A helical minibinder against riboflavin synthase

The starting design was a 63-residue minibinder that laid two helices against bacterial riboflavin synthase, covering a stretch of loop and one face of a target helix. All structures and binding effects described here were computed, and none was measured.

Target sequence: MFTGLIEKIGQIKKIQSDLKPTRLSIKTPFSKSLKIGESVAVNGVCLTVNKKKEDSFDIDIMPETLNCTTLGSLQKNDLVNLERALKLNDRLGGHFVQGHVDGVGTTKNIQQNKNGYRITIIPPPSLKKYIAHKGSIAVDGVSLTVSKLNKASFEIALIPHTLKNTTLARLKKNDKVNLEIDLLTRYLEHLQT

Starting binder sequence: MTPDERRQKLLRDAQEHLPMAEHRLAIHENAPDAGSPETQADIRYYRRLIAVNRILIRRLEAQ

Folding the sequences together gives this model.
């Protein structure tokens, strides 16, 4: 379980697509403190540390995860959002994030003006009903509040802390993002039928 | 996935998440900083999730 509060931006050091499953090596300052078998969210995808080195750690990615998330498009030197799994006494801070991506969204528009930094995202149509005004959503593992809901898209507003500490400041039009629906919103939607 | 398979998956997910949310709620309610605005916000989130989760499980089990 995760919070959607990103701890560090990591960098893809190596991708071994010839291995089964595919292995990803990620450079991060906290690799020394990781334990083999520990869960880490990478752009909102829960993955298990299977090897660590001084400045990096390795995770294995199953074929379904490569196909259903943005992880299948990662290249060497790409930046990723990293969060270690919640400890029992950790604050939530954001919302309950499983690290199970529900779909891939597309960045439609990015606005930066005196009213702040805003991103418009087109979700898969199947997820639209779970996205509510002022509800929570995880975008590349970042817990965010839906500031505006449109017919086929939603908007998020990014505060300076999020811009500084996540990959979201680097998004461009047409970039793909991992989306995870808030459990609470999913459950409420089911109960309203 | 069939409607029944979707219902069963949703039921299993809710049954897995409920005890985790209950356990974390108890930790935060008994924390030294339980009275802080930040910890109270976490407590409110877990209470809502637990309440909705219990109703959902009861409804899905009745089907």

The binder's first helix ran from target Y187 and H190, past M1, to the target loop around L86 to D90. Its second helix began near target R91 and L92, crossed F96, and followed the largely hydrophobic helical face formed by L184, Y187, L188 and L191. This design was the first reference, and each variant was built on and compared with the reference current at the time.

The first mutation was R24W, in the binder's first helix. The arginine had rested against target L86 and hydrogen-bonded to the backbone of K87, L88 and D90. Per the model, the mutation probably boosted affinity. The tryptophan lay against target M1, L86 and F96, while binder H28 traded its bond to target D90 for contact with R91 and L92. Covering that hydrophobic patch with an indole was presumably worth more than the arginine's polar bonds. This variant became the reference.

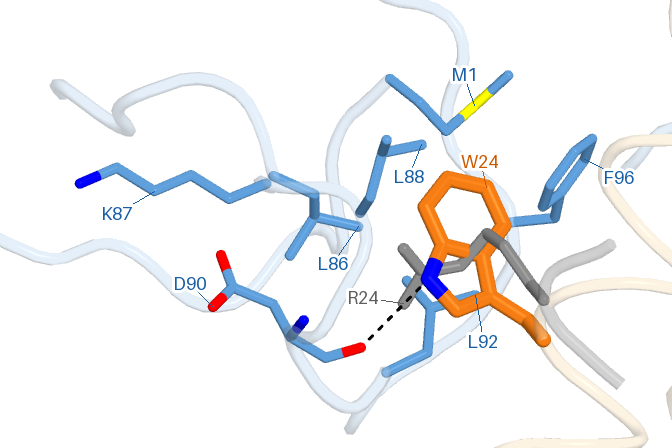
R24W, with the old side chain in gray, the new one in orange, and target residues including M1, L86 and F96 in blue. In every panel, a dashed line is a polar contact in that particular model; the discussion ignores those that don't recur across predictions.

L56F replaced a second-helix leucine that touched target Y187 and L191. According to the prediction, it made the binder worse at holding the target. The phenylalanine also reached target H190, but binder L10 lost touch with target Y187 and H190, so the larger ring may have crowded out its neighbor. The leucine stayed.

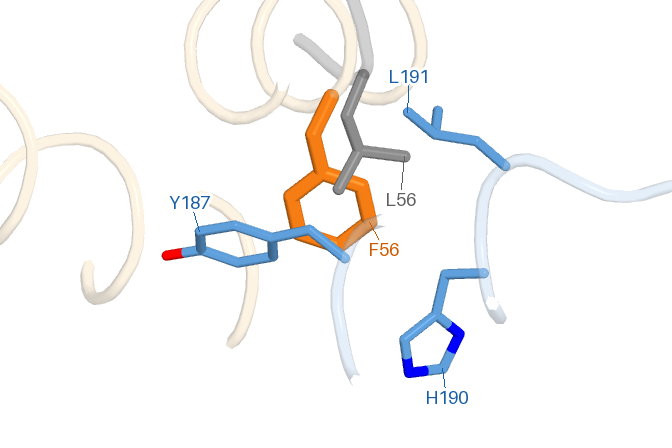
L56F beside target Y187, H190 and L191.

H28N and Y46L came together, one on each helix. The histidine had contacted target R91 and L92 and bonded to the L92 backbone, and the tyrosine had also leaned on L92. Predicted affinity turned out much higher. Binder N28 kept the backbone bond, L46 still met target L92, and binder I27 gained contact with target R91. Smaller side chains may have let the loop settle more comfortably, though neither mutation could be credited separately. Both joined R24W in the new reference.

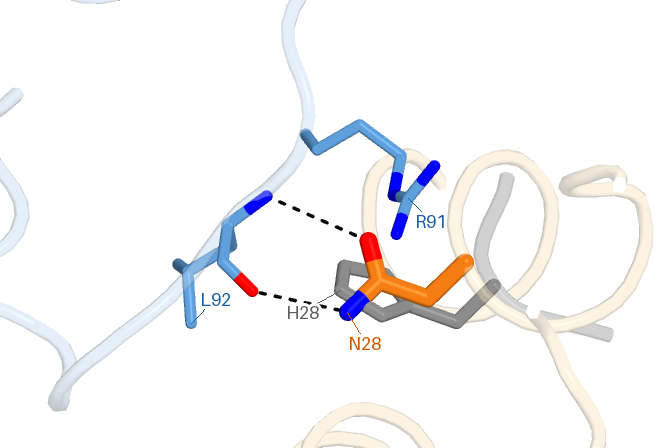
H28N beside target R91 and L92.

V52M changed a second-helix valine nestled among target L184, Y187 and L188. The model indicated that it probably lowered affinity a great deal. The methionine kept L184 and Y187 but lost L188. Hydrophobicity alone seemed insufficient here, and a short, branched side chain likely fitted the helical surface better. The reference was unchanged.

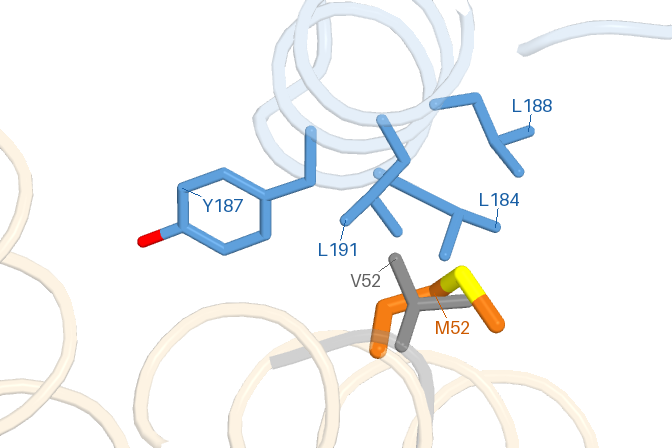
V52M with target L184, Y187, L188 and L191.

The next variant combined D33S with V52E. Binder D33, in the loop between the helices, had formed a salt bridge with target R91, while V52 occupied the hydrophobic site just described. The prediction had this binder holding the target far less well. The serine made no lasting contact, and the glutamate touched target L184, L188 and L191 but left Y187. Binder D42 picked up a salt bridge to target R91. A charge among leucines was a plausible cost, but its share could not be separated from that of D33S. Neither was kept.

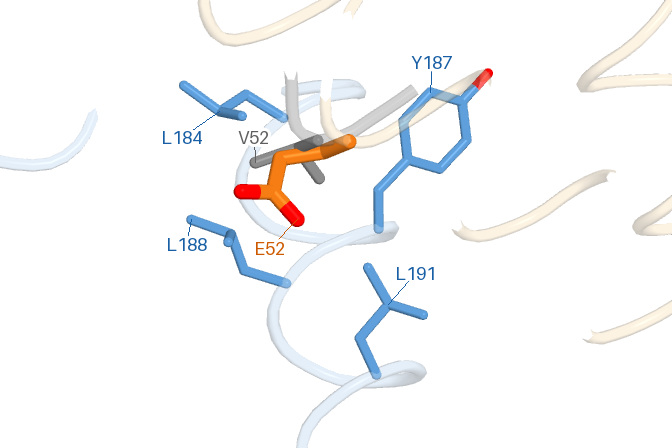
V52E with target L184, Y187, L188 and L191.

H23R altered a first-helix histidine that lay against target L88 and hydrogen-bonded to its backbone. Computed affinity came out lower. The arginine still touched L88, here without the bond. The compact ring may simply have suited this edge of the loop better than a long, flexible, charged chain, and the reference retained it.

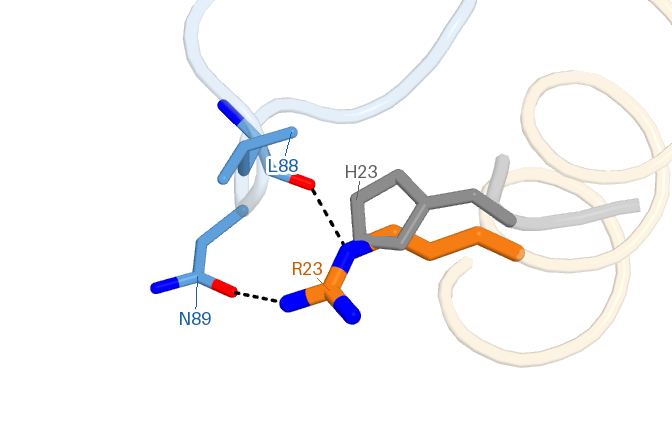
H23R near target L88 and N89.

Y45D replaced a second-helix tyrosine that contacted target H95, F96, D182 and L184, with hydrogen bonds to D182 and the F96 backbone. Per the model, affinity probably fell sharply. The aspartate made no stable contact with the target, and binder N28 exchanged its bond to the target L92 backbone for one to R91. Aspartate was likely too short to bridge loop and helix, and target D182 may have repelled it. The tyrosine stayed.

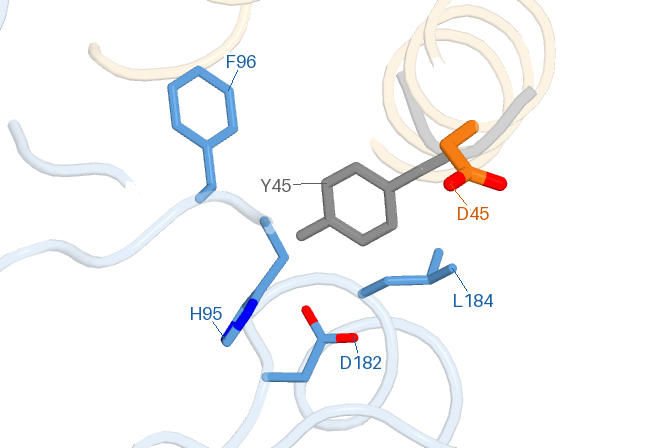
Y45D with target H95, F96, D182 and L184.

A31S added a hydroxyl to a binder loop alanine that touched target R91. According to the prediction, the binder was about as good at holding the target as before. The serine only grazed R91, while binder N28 came into contact with it, suggesting that the alanine's contribution was small or replaceable. The mutation was not carried forward.

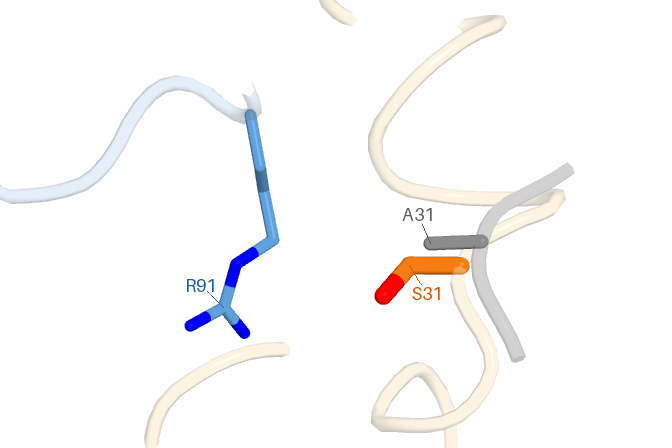
A31S beside target R91.

N53L changed a second-helix asparagine lying against target Y187. Modelled affinity turned out essentially unchanged. The leucine met the same ring, but binder W24, L49 and L56 lost contact with target M1, Y187 and H190, respectively. Those losses may have offset any benefit from a greasier side chain. The reference stood.

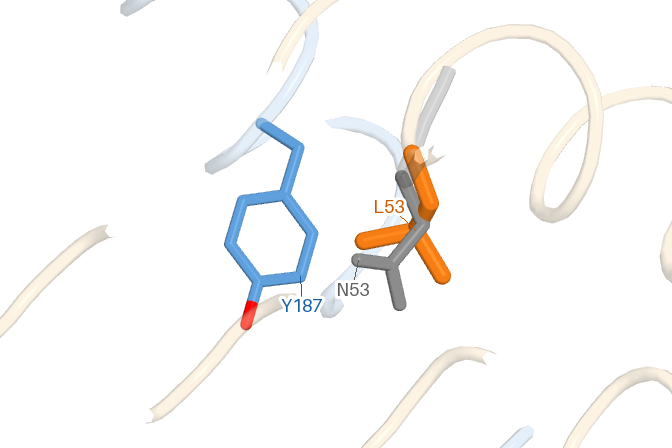
N53L beside target Y187.

H23R and A31S were then paired, changing the histidine at target L88 and the alanine at target R91. In the model, the pair probably reduced affinity. The serine now hydrogen-bonded to R91, while the arginine touched L88 without bonding to its backbone. Given the single variants, H23R was the likelier cause. The pair was set aside.

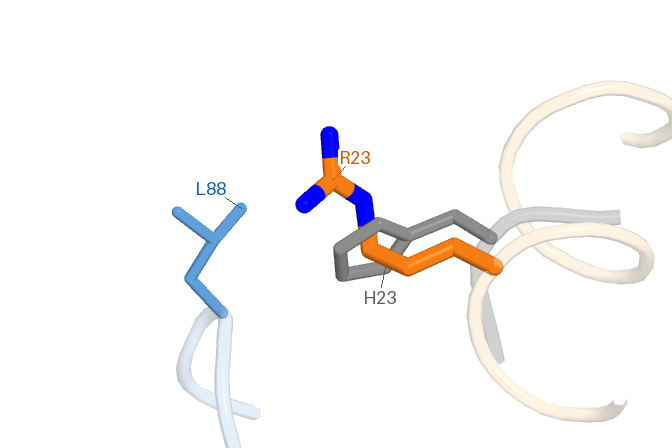
H23R, from the variant with A31S, beside target L88.

Another variant joined H23R to N53L, at the positions facing target L88 and Y187. The binder was predicted to hold the target less well. Both new side chains kept those partners, but the L88 backbone bond was absent, and binder L49 and L56 lost some contact with the target helix. The result resembled that of H23R alone, and neither mutation was adopted.

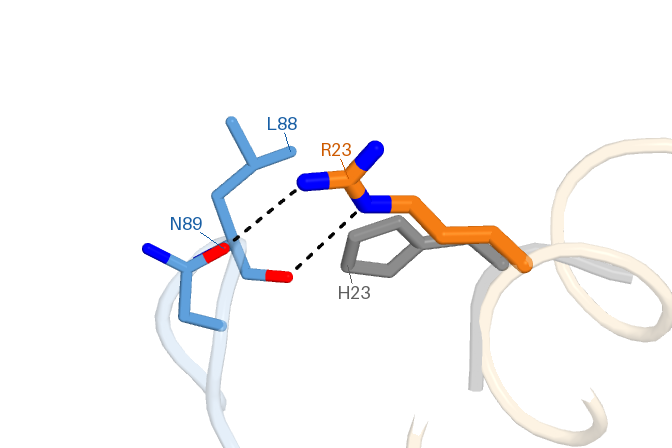
H23R, from the variant with N53L, near target L88 and N89.

H23R also appeared with T39V, which replaced a second-helix threonine hydrogen-bonded to target R91. Predicted affinity turned out lower. The valine, lacking a hydroxyl, scarcely reached R91, and binder W24 lost a bond to the target D90 backbone. This time the arginine kept the bond to the target L88 backbone and added one to N89, so preserving that bond was not enough to rescue this pair. The effect of T39V was not isolated, and the reference stayed as it was.

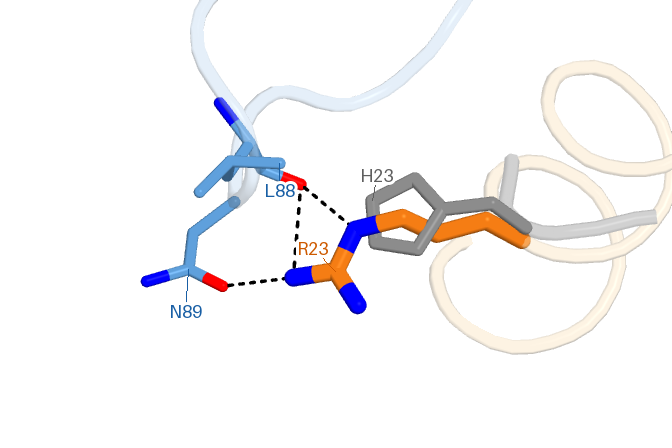
H23R, from the variant with T39V, near target L88 and N89.

A31S with V52R changed the alanine next to target R91 and the valine among target L184, Y187 and L188. Per the model, this probably weakened binding greatly. The serine only brushed R91. The arginine bonded to the target L184 backbone and lay along L184, L188 and L191, but lost Y187. Since A31S alone had been roughly neutral, V52R was the likely cause, again suggesting that a long side chain fitted this site poorly. The variant was dropped.

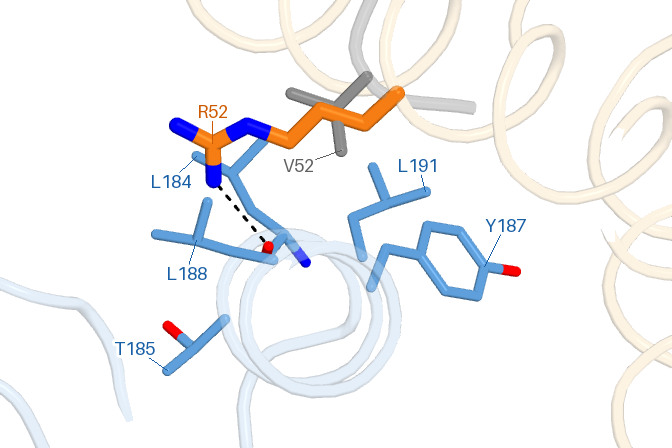
V52R with target L184, T185, Y187, L188 and L191.

D42E lengthened a second-helix aspartate that, in the reference, rested against target G93. The prediction left the binder no better or worse at holding the target. The glutamate made the same contact with the same charge, and there was apparently room for the extra methylene but little use for it. The aspartate was retained.

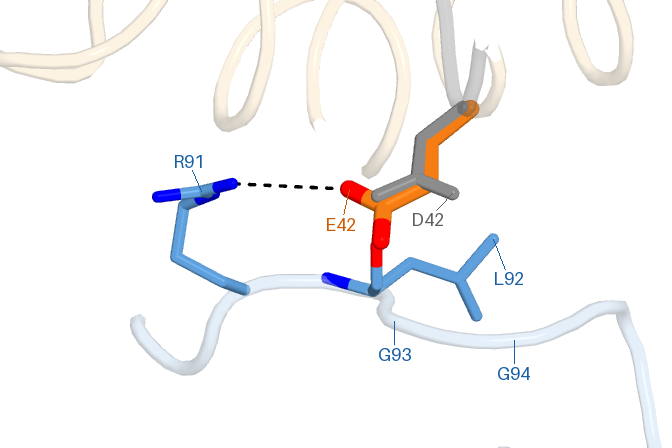
D42E alongside target R91, L92, G93 and G94.

L46F put an aromatic ring back where the binder's leucine touched target L92. Computed affinity came out lower. The phenylalanine kept L92 and also reached target F96, so the contacts alone did not explain the loss. A preference for less bulk here would agree with the earlier variant containing Y46L. The leucine stayed.

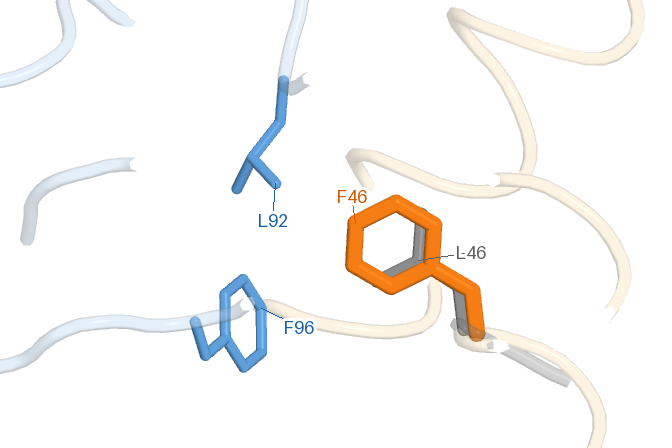
L46F with target L92 and F96.

L49M changed a second-helix leucine seated among target F96, L183, L184 and Y187. The model suggested that it probably lowered affinity. The methionine touched all the same residues, leaving no obvious explanation, although its more flexible chain may have cost more to hold in place. It was not kept.

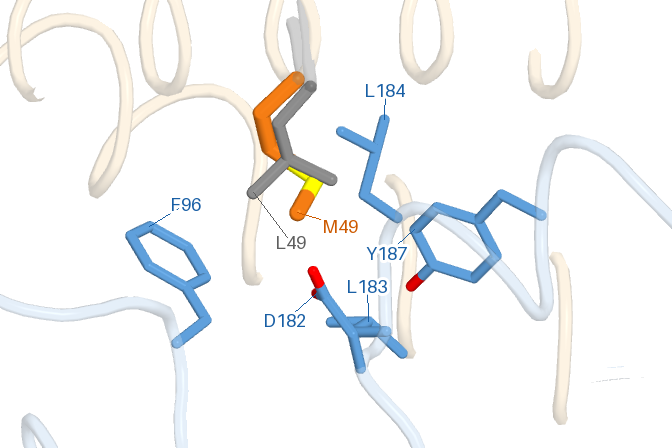
L49M with target F96, D182, L183, L184 and Y187.

The best design overall carried R24W, H28N and Y46L. It was predicted to bind far better than the starting design, and its interface was modelled with confidence.

Final binder sequence: MTPDERRQKLLRDAQEHLPMAEHWLAINENAPDAGSPETQADIRYLRRLIAVNRILIRRLEAQ

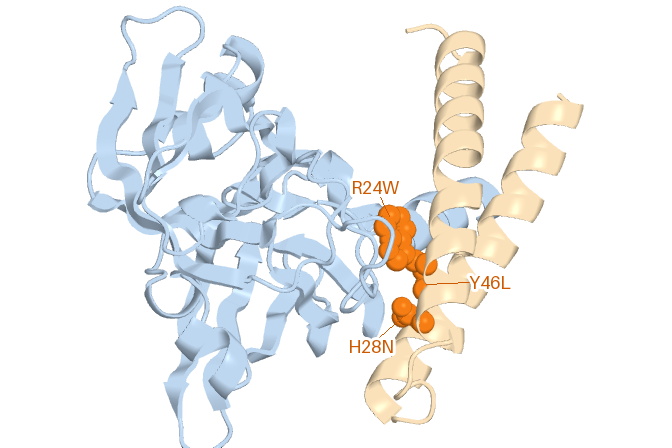
The final complex, with the target in pale blue, the binder in pale orange, and the side chains changed by R24W, H28N and Y46L as orange spheres.

Against this target's loop region, the predictions favored a large aromatic at binder position 24, covering target M1, L86, L92 and F96. Beside it they favored a compact pair, asparagine at 28 to bond with the target L92 backbone and leucine at 46 to lie against that residue. Histidine at 23 suited target L88, and tyrosine at 45 tied target F96 to D182. Along the target helix they favored branched aliphatic side chains, with leucine at binder positions 49 and 56 and especially valine at 52.

Binder positions 31, 42 and 53 tolerated the substitutions tried, without predicted gain. The changes to avoid were long or charged side chains at 52 and aspartate at 45, followed by arginine at 23, methionine at 49, and phenylalanine at 46 or 56. On this surface, reaching more target residues did not by itself mean better predicted binding.